Nanobody mutations against an Actinomycetes DUF2188 domain-containing protein

Target sequence: MATSVTHEVWIELCSGGRAFVGQEIATRAEASAIANTWIRIARDEPDGMHETMTGSGIVVRGSAIVAVRVQKEVPRRPLAPPRDGSWL

Starting nanobody, numbered sequentially along the chain: QVQLQESGGGLVQAGSSLRLACAATGSIDSIPAAGWYRQAPGKQRGMVAIITDDGDPSYADSVKGRFTISRDNAKNTVYLQMNSLKPEDTATYYCHAFIETKRGGVYVPRFYWGQGTQVTVSS

All structures and changes in binding here are computed predictions, not measurements.

1. Problem: F98→K + V108→Y + P109→H + R110→I: keep or toss? Solution: Toss; predicted binding worsens sharply. In the starting CDR3 loop, F98 rests on target helix residues I34 and T37, P109 meets target W38, and R110 hydrogen-bonds to target T54, while V108 makes little contact. The variant has no reliable pose. Placing lysine against a largely nonpolar patch is one plausible cost.

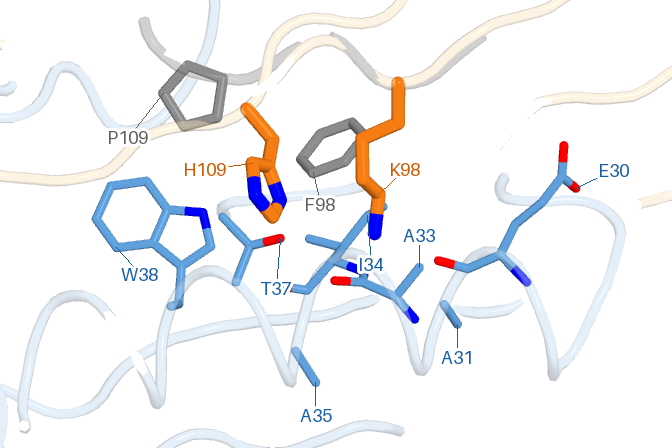
F98→K + P109→H laid onto the earlier pose near target I34, T37 and W38, with old side chains gray, new ones orange and target residues blue. Each close-up shows one of several predicted models, with close polar atoms joined by dashes; the text follows the consensus of the predictions, so the two can differ.

2. Problem: Classify binding after Y107→D + V108→A + P109→M + F111→Y as increased, decreased or unchanged. Solution: Decreased, by prediction. Binder Y107 lies against target H50 and pairs its backbone with target M49 and E51, while F111 covers target I25, E30 and I34. The new contacts are uncertain, but aspartate may be unwelcome near the target's acidic E45 and E51.

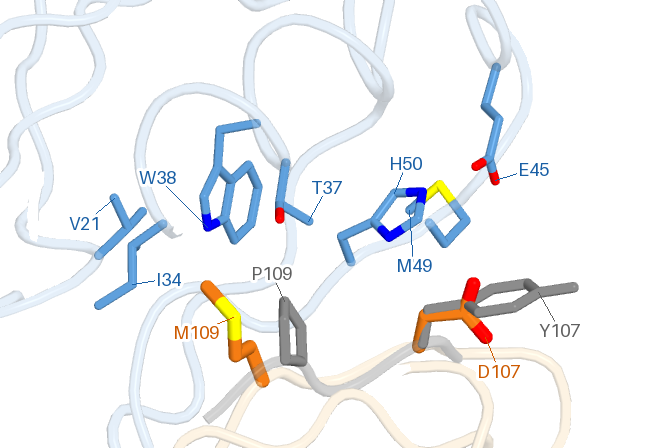
Y107→D + P109→M near target W38, E45 and H50.

3. Problem: How would D54→N + F98→R + V106→W + Y107→N change the interaction? Solution: It is predicted to weaken greatly. Binder D54 has no steady partner, but V106 sits along target strand residues M49, H50 and E51. Tryptophan might crowd that strand, and arginine might suit target I34 poorly. With no dependable pose, both remain guesses.

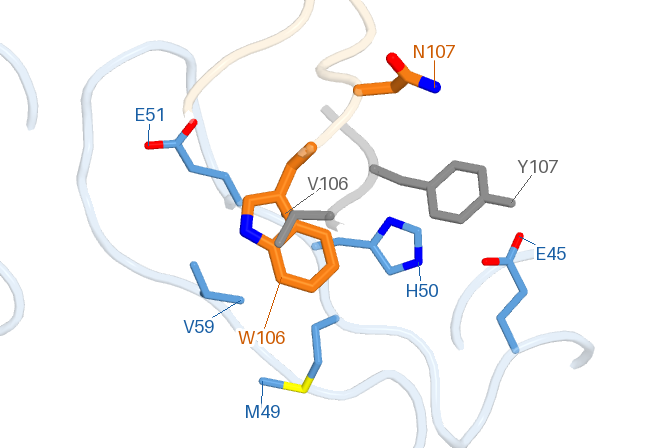
V106→W + Y107→N near target M49, H50 and E51.

4. Problem: Evaluate P32→S + T52→S + F98→K + Y107→F: better binder, worse or equivalent? Solution: A far worse predicted binder. Beforehand, P32 grazes the target helix and binder T52 touches target A29. The variant cannot be placed confidently. Each step putting a positive charge at binder position 98 has fared badly, though always alongside other mutations.

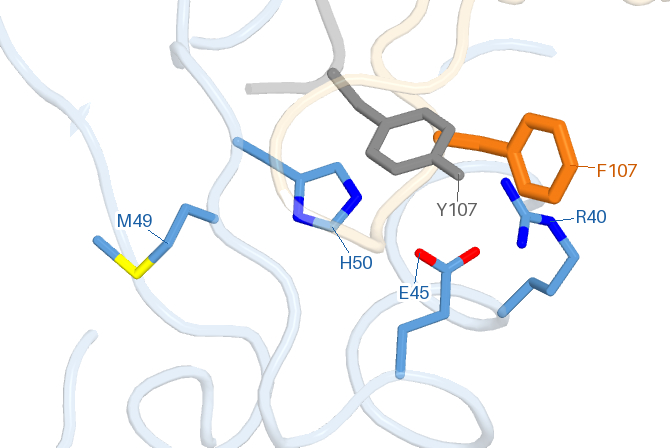
Y107→F laid onto the earlier pose near target E45, M49 and H50.

5. Problem: Explain briefly how Y107→K changes binding. Solution: It greatly boosts predicted binding and gives the new working design. Lysine preserves the backbone hydrogen bonds to target M49 and E51 and the packing against target H50, and adds a salt bridge to target E45. That charge pairing probably explains the gain, and the aromatic ring appears dispensable.

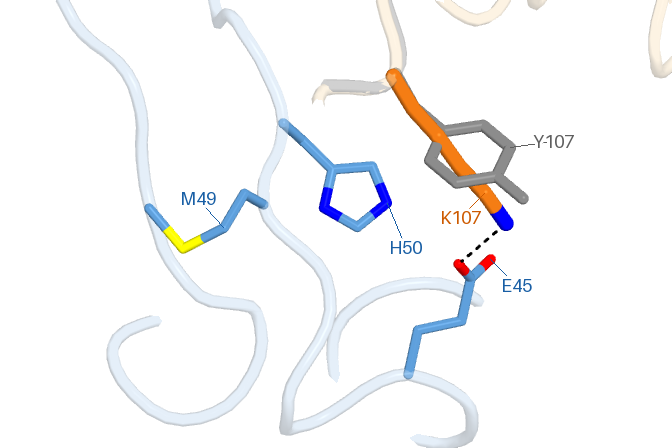
Y107→K near target E45, M49 and H50.

6. Problem: E100→R + V108→T: keep or toss? Solution: Keep; predicted binding improves, and both join the working design. Binder E100 pairs with target R40, whereas arginine bridges to target E45, hydrogen-bonds to target H50 and lies along target I41. T108 settles against target E51, and binder D54 takes over the bridge to R40. A second positive charge seems to suit the E45 region, although neither mutation is tested alone.

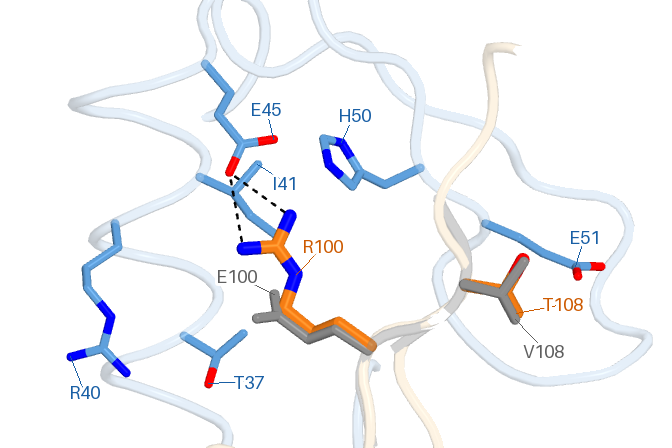
E100→R + V108→T near target R40, E45, H50 and E51.

7. Problem: Is binding increased, decreased or unchanged by D54→E + F98→I + R100→Q + R110→G? Solution: Decreased, as modelled. Neutral Q100 loses the bonds to target E45 and H50, a likely cost. I98 trades target T37 for E30, and G110 gives up the hydrogen bond to target T54. Binder E54 still pairs with target R40 but leaves target N36.

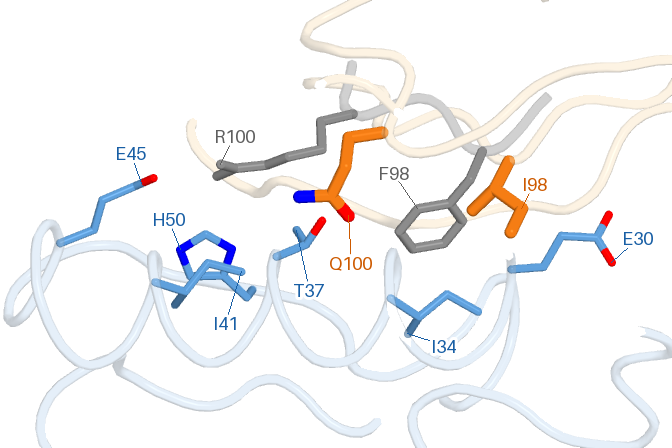
R100→Q + F98→I near target I34, E45 and H50.

8. Problem: How would D29→Y + A33→I + F98→Y + R110→G change the interaction? Solution: It is predicted to strengthen, so all four enter the working design. Y98 stays on target I34 and gains hydrogen bonds to target W38 and the V21 backbone, suggesting that its hydroxyl finds polar partners beside the nonpolar patch. In CDR1, the larger I33 reaches target E30 and A33, while Y29 only skims target E45. Losing R110's hydrogen bond to target T54 is tolerated in this combination.

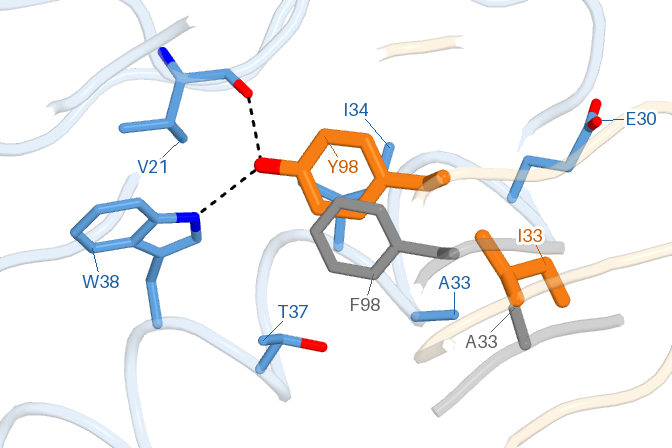
F98→Y + A33→I near target V21, E30, A33 and W38.

9. Problem: Evaluate P32→I + I50→K + R100→L + G105→I: better, worse or equivalent? Solution: Far worse in predicted binding. Binder K50 gains a salt bridge to target E30, I105 meets target M49, and I32 retains target T37. However, L100 loses arginine's hold on target I41, E45 and H50, and framework residues Y37 and M47 lose target A26 and T27. These losses apparently outweigh the gains.

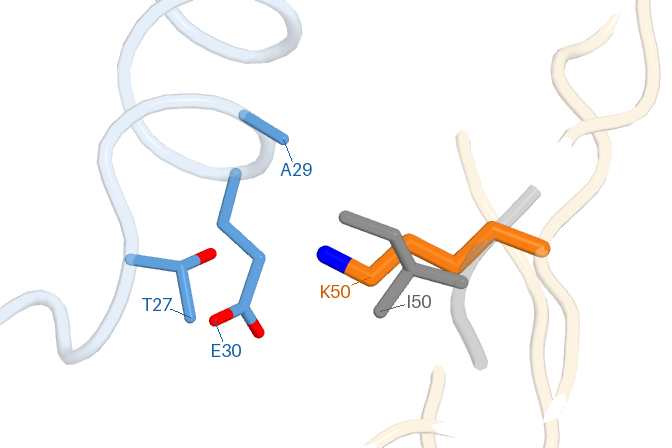
I50→K near target T27, A29 and E30.

10. Problem: What does P109→L do to binding? Solution: It severely erodes predicted binding. Proline nestles against target W38, T52 and M53, with its backbone bonded to target T54. Leucine still touches W38, but its backbone pairs with target E51 and M53 instead, and the pose shifts. Proline's rigid ring probably sets how CDR3 lines up along the target.

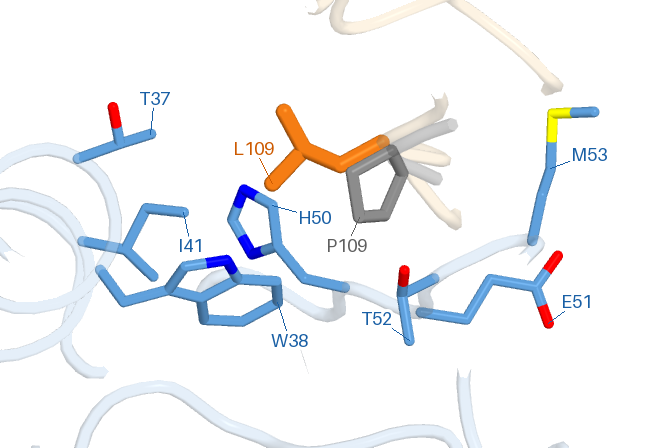
P109→L near target W38, E51, T52 and M53.

11. Problem: Y98→F + T108→N + F111→I + Y112→N: keep or toss? Solution: Toss; computed binding falls steeply. Without the hydroxyl, F98 cannot hydrogen-bond to target V21 or W38. N108 loses the bond to target E51, and I111 merely brushes target I34, where phenylalanine also covers target G22 and I25. Y112 has little contact to lose, so the other three are likelier causes.

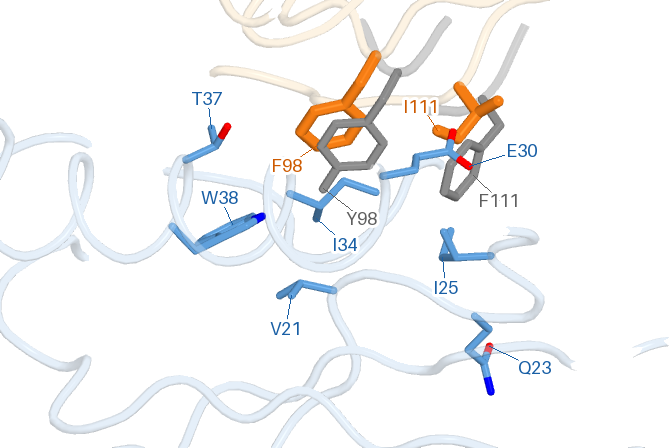
Y98→F + F111→I near target V21, I25, I34 and W38.

12. Problem: Classify binding after P109→I as increased, decreased or unchanged. Solution: Greatly decreased, by prediction. Like leucine, isoleucine keeps target W38 but moves its backbone pairing from target T54 to E51 and M53. Binder R100 also comes away from target I41. Hydrophobic character alone seems unable to replace proline's shape.

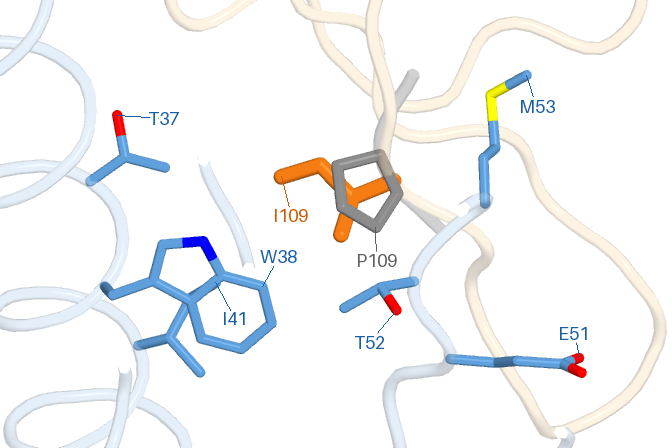
P109→I near target W38, I41, E51 and M53.

13. Problem: How would Y98→H change the interaction? Solution: It is expected to weaken greatly. Histidine remains on target I34 and hydrogen-bonds to target E30, but the bonds to target V21 and W38 vanish, as does binder P109's packing on W38. The shorter side chain probably cannot reach the site that tyrosine's hydroxyl fills.

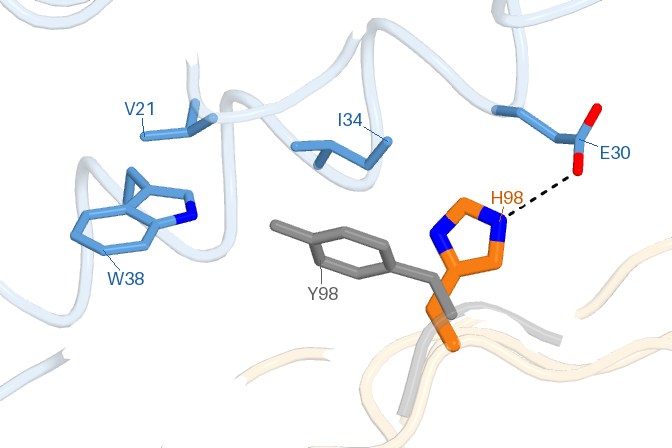
Y98→H near target V21, E30, I34 and W38.

14. Problem: Evaluate T52→V + D53→A + Y98→W + P109→V: better binder, worse or equivalent? Solution: A much worse binder, as modelled. W98 contacts target G22 and I34 without tyrosine's hydrogen bonds, and V109 sits only loosely in proline's place. In CDR2, A53 forfeits a salt bridge to target R40. The new contact between V52 and target A33 appears too little to compensate.

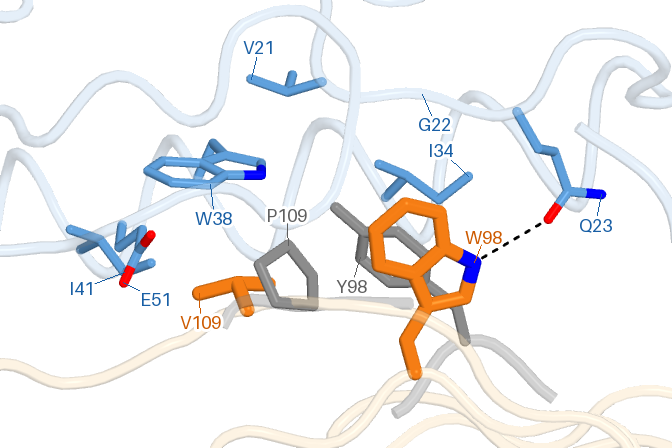
P109→V + Y98→W near target G22, I34 and W38.

15. Problem: Explain briefly how I33→V changes binding. Solution: It leaves predicted binding about as is, and the working design retains I33. Both branched side chains rest on target E30 and A33, so isoleucine's extra carbon seems to add little.

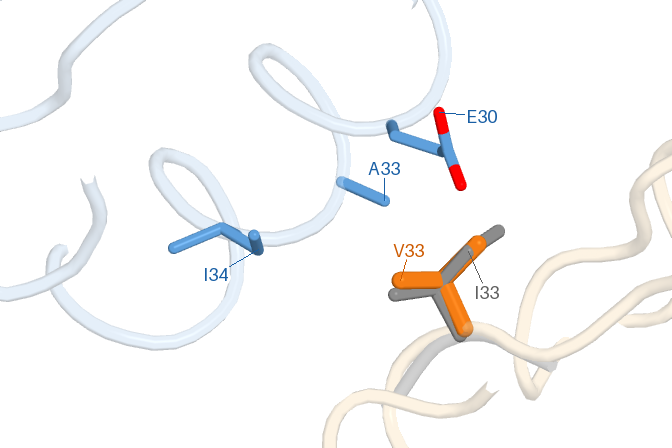
I33→V near target E30, A33 and I34.

16. Problem: T108→G + P109→T: keep or toss? Solution: Toss; predicted binding is far weaker. G108 has no side chain to bond with target E51. T109 keeps target W38 and the backbone bonds to target T54, but loses the packing on target T52 and M53. Both mutations add backbone freedom, which may make the loop harder to hold in its bound shape.

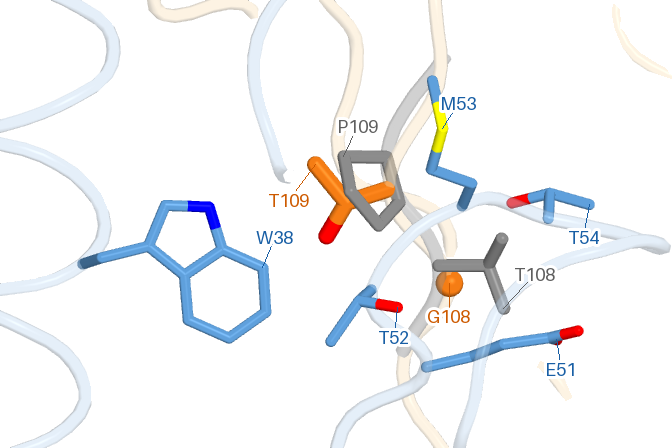
P109→T + T108→G near target W38, E51 and T54.

17. Problem: Is binding increased, decreased or unchanged by T108→N + Y112→F? Solution: Decreased, according to the prediction. N108 touches target E51 but lacks threonine's hydrogen bond there, and F112 drops a faint contact with target T54. Binder Y98 also loses target V21, and P109 loses target T52 and M53, suggesting that the disturbance spreads through the loop.

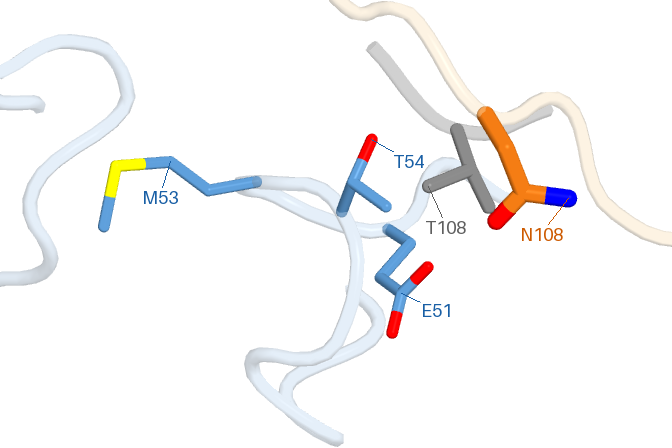
T108→N near target E51, M53 and T54.

18. Problem: How would T52→L + H96→R change the interaction? Solution: It is predicted to weaken. Both positions gain contact, L52 with target A33 and R96 through a salt bridge to target E30. Yet binder I50 loses E30, Y37 loses target A26, and Y98 loses its bond to target V21. The larger side chains may displace well-seated neighbors.

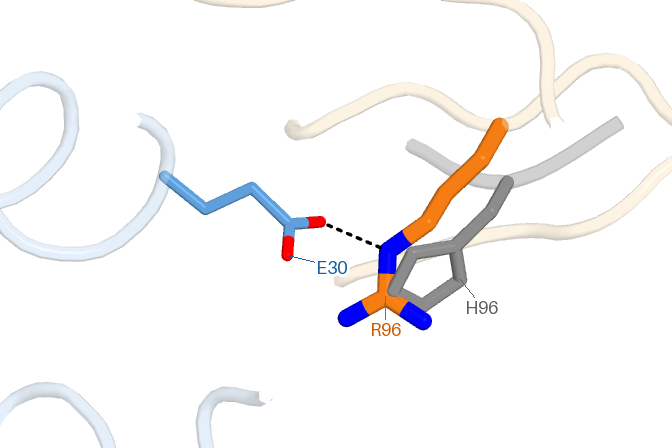
H96→R near target E30.

19. Problem: Evaluate Y29→H + D53→Y + G105→F + Y112→L: better, worse or equivalent? Solution: Far worse in computed binding. H29, Y53 and L112 find no steady partners, and F105 only grazes target H50 and E51. Binder D54 replaces D53 in the bridge to target R40, but P109 loses its backbone bonds to target T54. That indirect loss may matter, though the contacts do not reveal which mutation causes it.

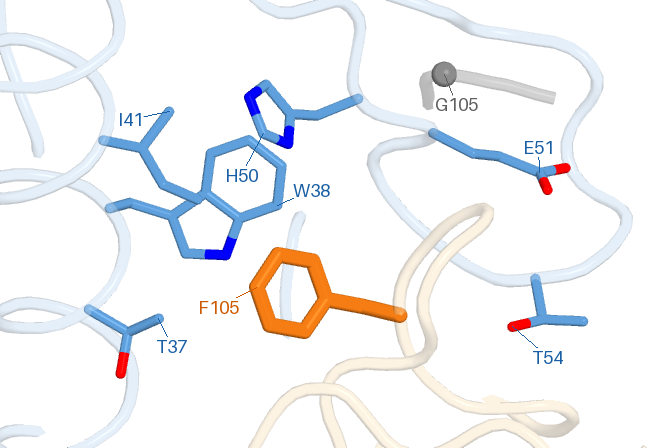
G105→F near target H50 and E51, with the old binder laid onto the new pose.

The best design overall is the working design from step 8, predicted to bind far better than the start and with a confidently modelled interface. It carries D29→Y + A33→I + F98→Y + E100→R + Y107→K + V108→T + R110→G.

Final sequence: QVQLQESGGGLVQAGSSLRLACAATGSIYSIPIAGWYRQAPGKQRGMVAIITDDGDPSYADSVKGRFTISRDNAKNTVYLQMNSLKPEDTATYYCHAYIRTKRGGVKTPGFYWGQGTQVTVSS

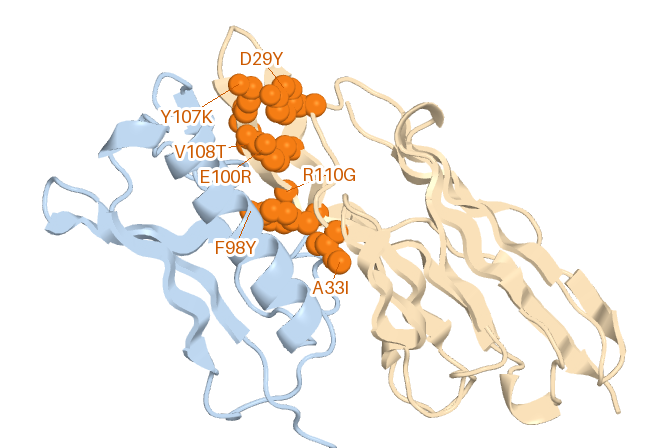
The final complex, with the target pale blue, the binder pale orange and side chains that differ from the start as orange spheres.

For this target, the predictions favor a CDR3 that pairs its backbone with target M49, E51 and T54. Single mutations give the clearest support to three binder residues: lysine at 107 to reach target E45, proline at 109 against target W38, and tyrosine at 98 to bond with target V21 and W38. Combined mutations also point to arginine at 100 near target E45, threonine at 108 beside target E51, and phenylalanine at 111 over target I25 and I34.

Along the target helix, the favored design has isoleucine or valine at binder position 33, packing from binder Y37, M47 and I50, and a CDR2 aspartate facing target R40. The predictions argue against replacing P109 or Y98 and, less directly, against removing R100's charge or placing a positive residue at 98. Designs that add a salt bridge to target E30 from binder position 50 or 96 also fare worse, with existing packing lost nearby.